# Reshaping a minibinder against holo-[acyl-carrier-protein] synthase

The surface this binder covers on bacterial holo-[acyl-carrier-protein] synthase is built mostly from helices, joined by a loop and a short stretch of strand. It mixes aromatic, aliphatic and charged side chains.

Here is the target: MPARHNLTNMKPPAAAVRMGTDLARVQVVEDALRHFGMRYLQRIYTEREIAYCGSSPAEMPRRLAARFAAKEACIKVLRPAQRWLDWRSIEVVRQPAGWVGLALHGPARALARRERIAQLSLSLSHEDDYAIAVVAAMVEAGHPSHRPPRKLH

And here is the starting binder, 65 residues long: MNFYERVIKKLAKELGLYGEDFEEFAKYMSLFVKLMKKQNPSEEEAEKVMKEFAKDVKEEIEEKR

Folding the sequences together gives this model.
């Protein structure tokens, strides 16, 4: 529905949806654990993520692969252009009811604010050698984002 | 030799890593690059990040000896 309000109290246009998805191979994580150990993973994962994933050694590679996919899917939503985002700035957190969500820190949180990301949702799955993550975001049209640029012509 | 391979060799030389230390360094860096490339960073940004990681890898190699 087009906005029919806001002739006296301007409101932004309706929110847009962004989607990101990523697949990660479990074998890549298994190889990294075997050859390089936990210190290598500390460059990618937060301590809280490592603690949860490692609470079940048999499941650890799958859990880590799913979380890597989540970080990559989230990066596709944040659209950092050609800037690097530290994977640890995007943290998969467990919710009390057993599902997962995303916590953004540092540069990822700053970017989400600039991009007007109002809400993030995460879903994870894994089967065999693959893990998949889907991230959905509500993006609010900010005040300046719907004004035409004055100097692009 | 591609951009990433050139940077790995450049960083190893700057850090004084030769022989077996170079081989282990290259393995670490190659895996990191494989993952980092998924974000499609610019070459300038990629090299900046690789320099930071290379220091950690050097420390890891030296601690294992």
């Amino acid at each position: 529905m087009p906005a029919r309000h806001n002739l006296t109290n301007m409101k932004p246009p309706a929110a847009a949806v962004r989607m990101g998805t990523d697949l990660a191979r479990v074998q890549v994580v298994e190889d990294a654990l075997r050859h390089f150990g936990m210190r290598y993973l500390q460059r990618i994962y937060t301590e809280r993520e490592i603690a949860y994933c490692g609470s079940s050694p048999a499941e650890m590679p799958r859990r880590l692969a799913a979380r890597f996919a989540a970080k990559e899917a989230c990066i596709k939503v944040l659209r950092p252009a050609q800037r690097w985002l530290d994977w640890r700035s995007i943290e998969v957190v467990r919710q009390p009811a057993g599902w997962v969500g995303l916590a953004l820190h540092g540069p990822a949180r700053a970017l989400a604010r600039r991009e007007r990301i109002a809400q993030l949702s995460l879903s994870l799955s894994h089967e065999d050698d693959y893990a998949i993550a889907v991230v959905a975001a509500m993006v609010e049209a900010g005040h300046p984002s719907h004004r035409p640029p004055r100097k692009l012509h | 030799m591609n951009f990433y391979e050139r940077v790995i060799k450049k960083l190893a030389k700057e850090l004084g890593l030769y022989g077996e230390d170079f081989e282990e360094f290259a393995k670490y860096m190659s895996l990191f690059v494989k993952l980092m490339k998924k974000q499609n960073p610019s070459e300038e940004e990629a090299e900046k990040v690789m320099k930071e990681f290379a220091k950690d890898v050097k420390e890891e190699i030296e601690e294992k000896r």

Every structure here is modelled, so read each effect on binding as computed rather than measured. Each mutant is made from, and compared with, the baseline, meaning the best design so far. Mutations always belong to the binder.

## Met36His + Val49Trp + Lys64His

So if I introduce Met36His + Val49Trp + Lys64His, does predicted binding go down? Yes, it drops sharply. In the baseline, Met36 on the binder's second helix and Val49 on its third both rest against target Trp84, while Lys64 only grazes target His35. The mutant has no reliable bound arrangement, so crowding around Trp84 is only a guess.

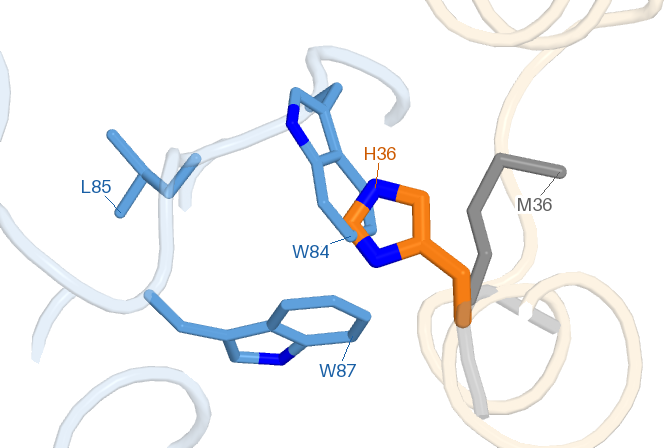
Met36His, overlaid on the baseline pose, with the old side chain gray, the new one orange, and target Trp84, Leu85 and Trp87 blue. Throughout, dashed lines are the polar contacts of just the one model drawn; a bond that most other predictions lack is treated as absent in the text.

## Asn40Trp + Glu45Lys

Would Asn40Trp + Glu45Lys bind any differently from the baseline? Yes, far more weakly, by prediction. Binder Glu45 lies against target Arg83 and Trp84, and Asn40, in the binder's loop, skims target Gln82. A lysine beside that arginine could be repelled, though the mutant cannot be placed with confidence.

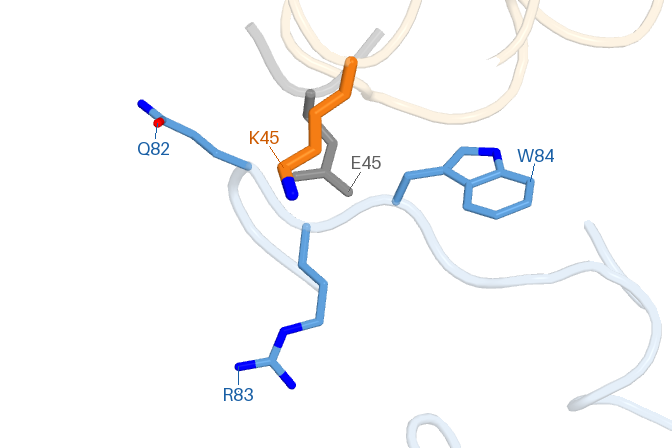
Glu45Lys with target Gln82, Arg83 and Trp84.

## Lys27Gly + Tyr28Asp + Pro41Ala

Does Lys27Gly + Tyr28Asp + Pro41Ala favour binding or disfavour it? The prediction is strongly unfavourable. Glycine gives up the lysine's contact with target Phe36. Asp28 pairs with target Arg39 but loses the tyrosine's hydrogen bond to the Phe36 backbone and its contact with target Tyr40. Ala41 reaches target Trp84, apparently too little compensation.

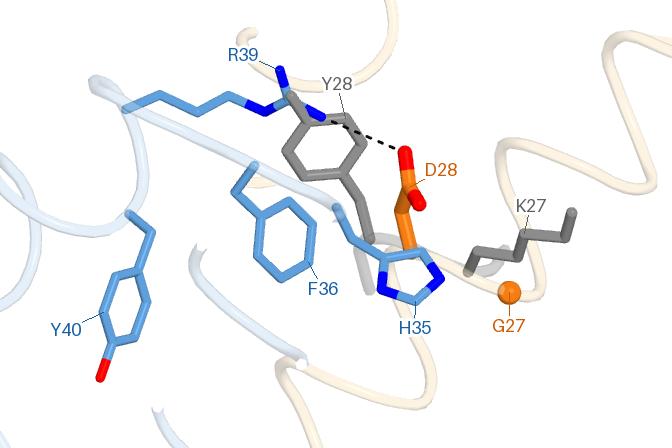
Tyr28Asp and Lys27Gly with target His35, Phe36, Arg39 and Tyr40.

## Leu31Ile + Asn40Lys

Will Leu31Ile + Asn40Lys let the binder engage more strongly? No, predicted binding is about the same, and the baseline stays. Ile31 keeps target Phe36 but exchanges target Ala32 and Tyr40 for His35, perhaps an even trade. Lys40, like the asparagine, hardly reaches target Gln82.

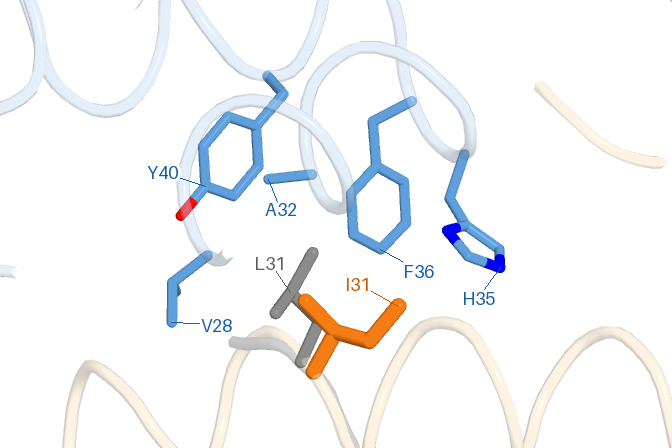
Leu31Ile with target Ala32, His35, Phe36 and Tyr40.

## Tyr28Phe + Gln39Tyr + Pro41Thr

Is Tyr28Phe + Gln39Tyr + Pro41Thr likely to harm binding? Yes, the predicted harm is large. Binder Tyr28 and Gln39 hydrogen-bond to the target backbone at Phe36 and Leu85, respectively. Removing the hydroxyl and replacing the amide with a ring may break both bonds, but there is no trustworthy complex to check.

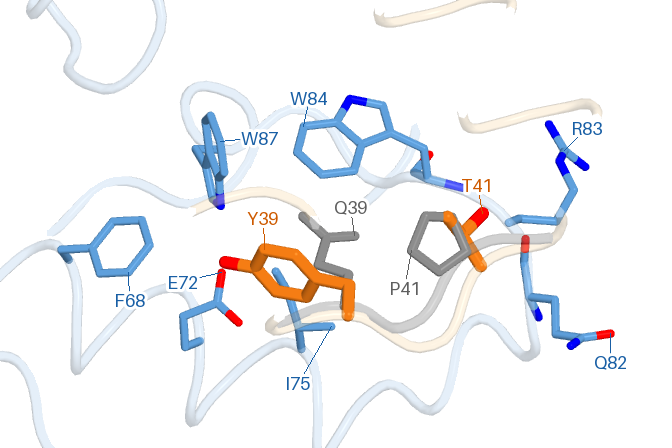
Gln39Tyr and Pro41Thr, overlaid on the baseline pose, with target Ile75, Gln82, Trp84 and Trp87.

## Phe32Asn + Phe53Met + Glu60Leu

If I introduce Phe32Asn + Phe53Met + Glu60Leu, does binding fall? Yes, it is predicted to. Asn32 hydrogen-bonds to target Tyr40 but lacks the old ring's reach to target Trp87. Met53 still meets target Arg43, while Leu60 cannot keep the salt bridge to target Arg39. Lost aromatic surface and lost charge may both contribute.

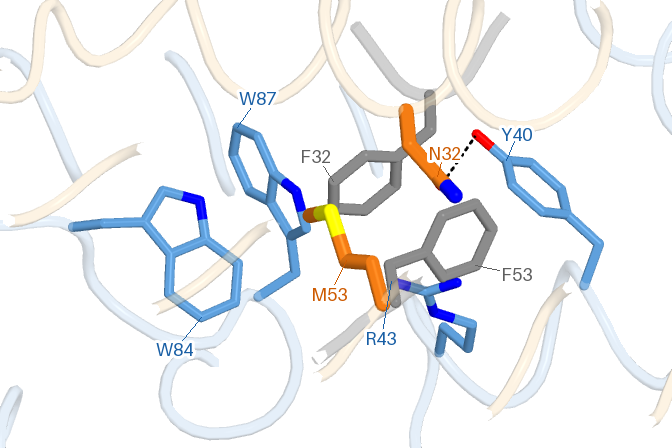
Phe32Asn and Phe53Met with target Tyr40, Arg43, Trp84 and Trp87.

## Lys27Asp + Glu45Gly

Would Lys27Asp + Glu45Gly change how the binder holds on? Yes, the modelled hold is weaker. Asp27 retains only a glancing contact with target Phe36, and Gly45 has no side chain to lay against target Arg83 and Trp84. Glycine may also loosen the binder's third helix.

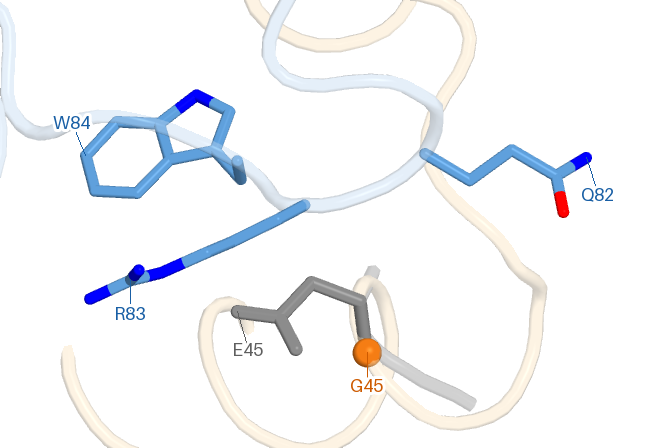
Glu45Gly with target Gln82, Arg83 and Trp84.

## Leu31Ile + Pro41Val + Val49Phe

Does Leu31Ile + Pro41Val + Val49Phe help or hinder? It greatly hinders predicted binding. Val41 and Phe49 both touch target Trp84, but binder Glu45 loses that contact, and Ile31 leaves target Phe36 and Tyr40. Since Leu31Ile was tolerated in an earlier pairing, I suspect the changes around Trp84 displace the binder.

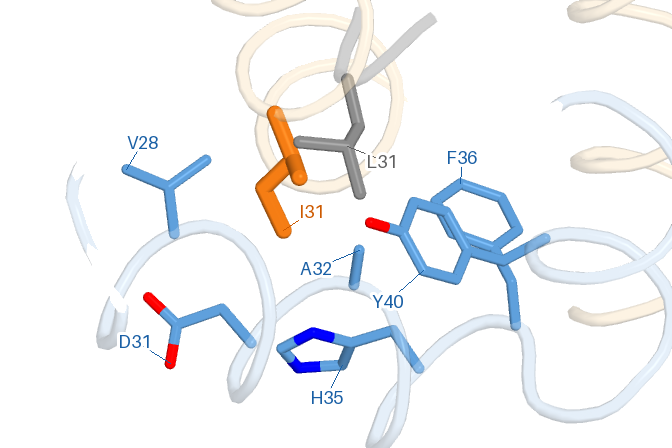
Leu31Ile with target Asp31, Ala32, His35, Phe36 and Tyr40.

## Leu31Met + Leu35Asn

Will Leu31Met + Leu35Asn tighten the interaction? No, it is expected to weaken. Met31 keeps target Tyr40 but loses target Ala32 and Phe36. Asn35 still sits against target Phe68 and Trp87, where a polar amide probably pays more than leucine does for leaving water.

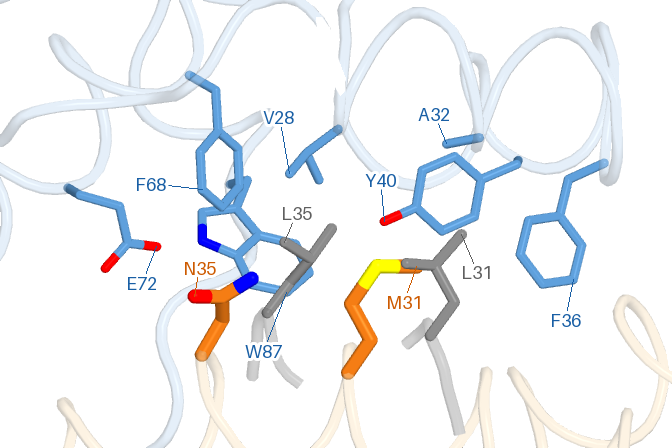
Leu35Asn and Leu31Met with target Ala32, Phe36, Tyr40, Phe68 and Trp87.

## Leu35Lys + Met36Leu + Asp56Glu

Is Leu35Lys + Met36Leu + Asp56Glu likely to hurt? Yes, computed binding is weaker. Leu36 preserves the contact with target Trp84, and Glu56 the salt bridge to target Arg43. Lys35 even adds target Tyr40 and Ile44 to its neighbours, but burying a charge among such oily side chains plausibly costs more than it earns.

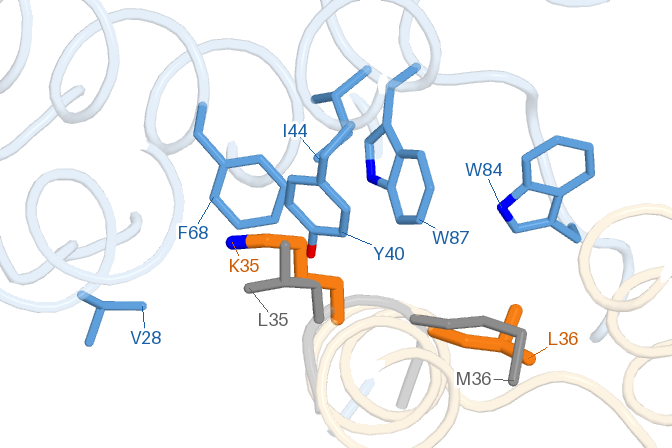
Leu35Lys and Met36Leu with target Tyr40, Ile44, Phe68, Trp84 and Trp87.

## Phe32Trp + Ser42Thr + Val49Phe

So if I make Phe32Trp + Ser42Thr + Val49Phe, does predicted binding go down? Yes, steeply. Trp32 gains target Arg43 and Ile44 but leaves target Trp87, which binder Phe49 now touches. Thr42 loses the backbone hydrogen bond to target Gln82. The added bulk may be levering the binder's loop away.

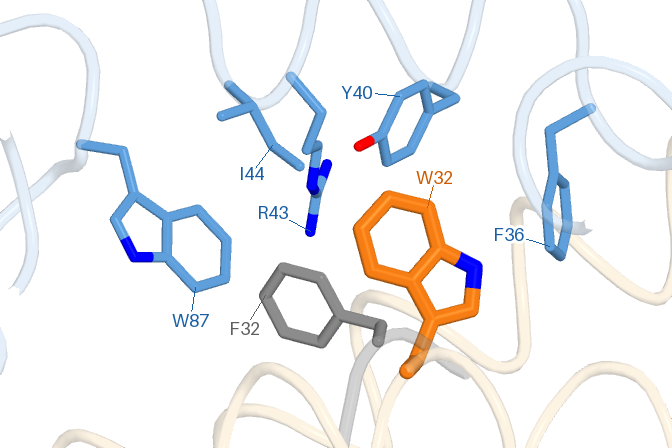
Phe32Trp with target Tyr40, Arg43, Ile44 and Trp87.

## Leu35Phe + Asn40Leu + Val49Ile

Would Leu35Phe + Asn40Leu + Val49Ile bind differently? Yes, more weakly in the prediction. Phe35 adds target Val28 and Ile44, Ile49 keeps target Trp84, and Leu40 stays peripheral. Binder Glu60 loses some contact with target Arg39, but the contacts do not clearly explain the decline.

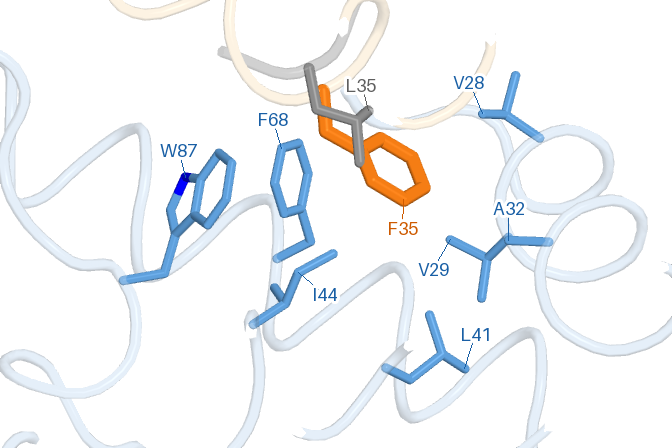
Leu35Phe with target Val28, Ile44, Phe68 and Trp87.

## Gln39Val + Glu45Phe + Phe53Leu

Does Gln39Val + Glu45Phe + Phe53Leu favour binding or disfavour it? It heavily disfavours modelled binding, and no dependable complex emerges. Valine's side chain cannot replace the glutamine's hydrogen bond to target Leu85, and Phe45 removes a negative charge beside target Arg83. Neither effect can be separated from that of shrinking binder Phe53 beside target Arg43.

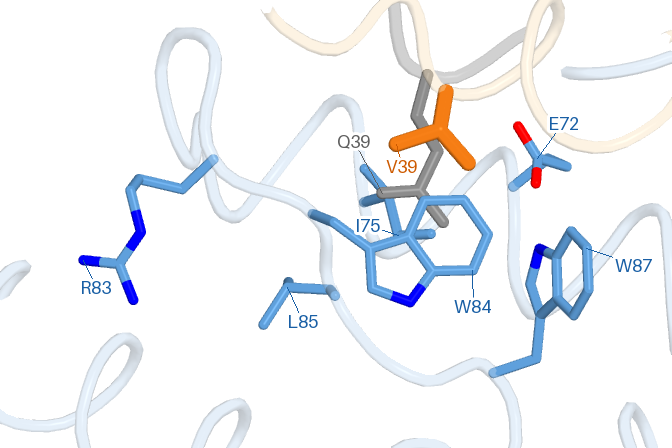
Gln39Val, overlaid on the baseline pose, with target Ile75, Trp84 and Leu85.

## Ala26Lys + Glu45Asp

Will Ala26Lys + Glu45Asp let the binder engage more strongly? Yes, predicted binding improves, and both mutations enter the baseline. The shorter Asp45 forms a salt bridge with target Arg83 and a hydrogen bond to the backbone of target Trp84. Elsewhere, binder Glu52 pairs with target Arg43, and binder Tyr28 bonds to the backbone of target His35. Lys26 makes no lasting contact, so aspartate seems the likelier cause, although it is not tested alone.

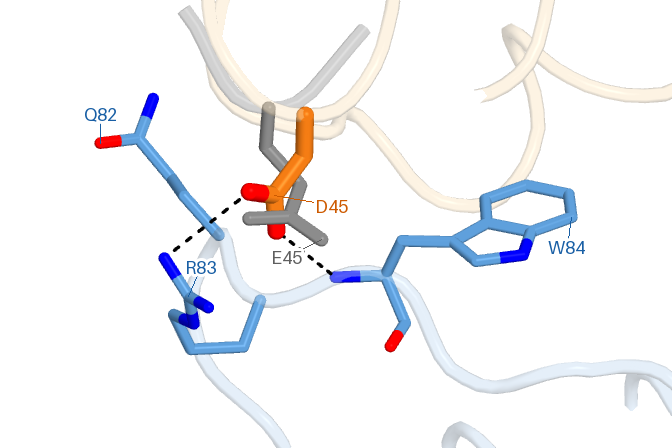
Glu45Asp with target Gln82, Arg83 and Trp84.

## Lys38His + Glu63Met

Is Lys38His + Glu63Met likely to be harmful? Yes, predicted binding falls below the new baseline. Binder Lys38 bridges to target Asp22, bonds to the backbone of target Leu23, and lies along target Phe68 and Glu72. Histidine keeps only Glu72. Met63 gives up the salt bridge to target Arg39, so lost charge pairing is a reasonable explanation.

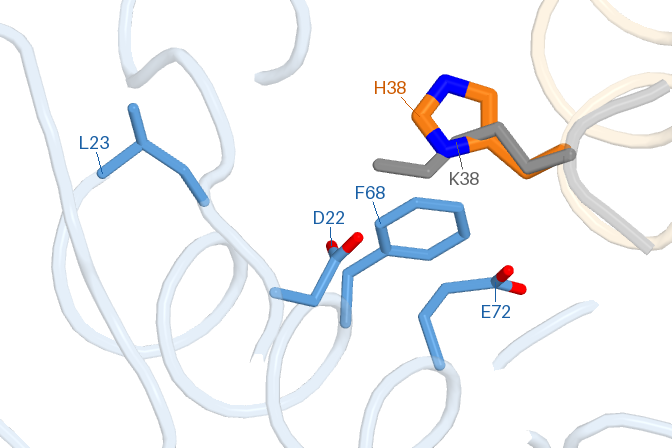
Lys38His with target Asp22, Leu23, Phe68 and Glu72.

## Met36Asn + Phe53Ile

If I introduce Met36Asn + Phe53Ile, does binding drop? Yes, the computed drop is large. Baseline Met36 covers target Trp84, and Phe53 leans on target Tyr40 and Arg43. A polar amide may be a poor partner for the tryptophan, though the mutant's placement is too uncertain to tell.

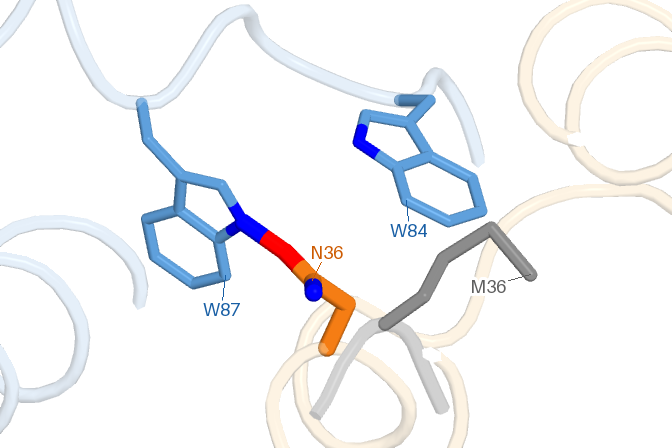
Met36Asn with target Trp84 and Trp87.

## Leu31Phe + Ser42Asn + Phe53Leu

Would Leu31Phe + Ser42Asn + Phe53Leu bind any differently from the baseline? Yes, it is predicted to bind more strongly, and all three mutations carry forward. Phe31 keeps target Ala32, Phe36 and Tyr40 and extends to target Val28. Asn42 adds a hydrogen bond to the backbone of target Gln82. Leu53 retains target Arg43 but releases Tyr40, a loss the gains may outweigh.

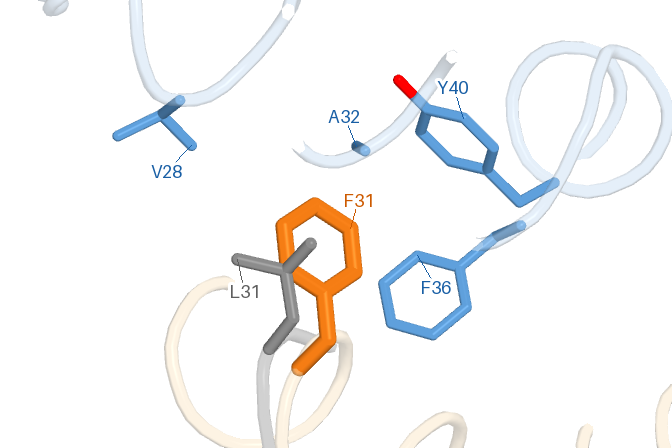
Leu31Phe with target Val28, Ala32, Phe36 and Tyr40.

## Phe32Trp + Met36Ile + Glu60Gln

Does Phe32Trp + Met36Ile + Glu60Gln favour binding or disfavour it? It favours predicted binding and becomes the baseline. Trp32 keeps target Tyr40, Arg43 and Ile44 while adding target Phe36 and Trp87. Ile36 stays on target Trp84, and Gln60 bonds to the backbone of target His35. Phe32Trp fared badly earlier alongside Ser42Thr + Val49Phe, which suggests that the surrounding residues matter.

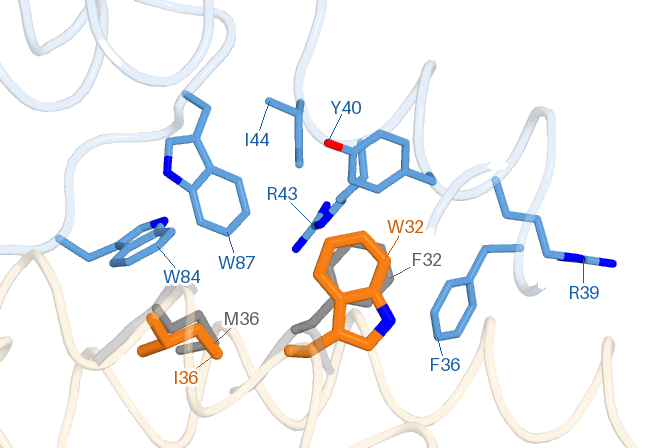
Phe32Trp and Met36Ile with target Phe36, Tyr40, Arg43, Ile44, Trp84 and Trp87.

## What does this target want?

That last mutant is the best overall, with far better predicted binding than the start. It carries Ala26Lys + Leu31Phe + Phe32Trp + Met36Ile + Ser42Asn + Glu45Asp + Phe53Leu + Glu60Gln.

Its sequence is: MNFYERVIKKLAKELGLYGEDFEEFKKYMSFWVKLIKKQNPNEEDAEKVMKELAKDVKEQIEEKR

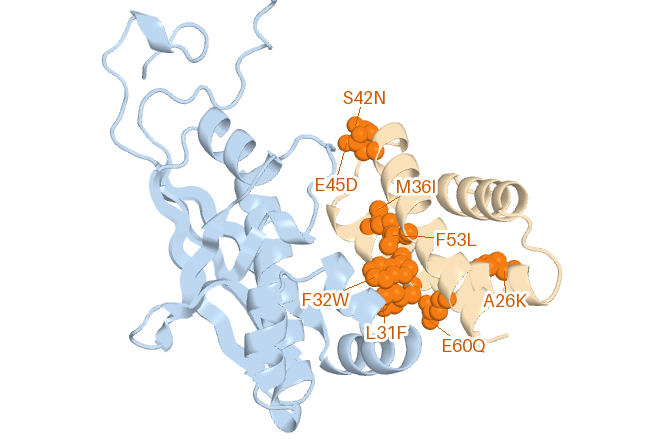
The final complex, with the target pale blue, the binder pale orange, and side chains that differ from the start as orange spheres.

The predictions favour a hydrophobic face on the binder's second helix: aromatic rings at 28, 31 and 32 around target Phe36 and Tyr40, and leucine at 35 against target Phe68 and Trp87. Target Trp84 is best served by a nonpolar side chain at binder position 36 and a small valine at 49.

Around that core they favour well-placed polar partners: binder Lys38 for target Asp22, Gln39 and Asn42 for the target backbone at Leu85 and Gln82, Asp45 for target Arg83, and third-helix acids for target Arg39 and Arg43.

They disfavour designs with polar residues at binder positions 35 or 36, large rings at 49, no acid at 45, or a replacement for Gln39. Because the mutations always come in groups, each preference remains an inference.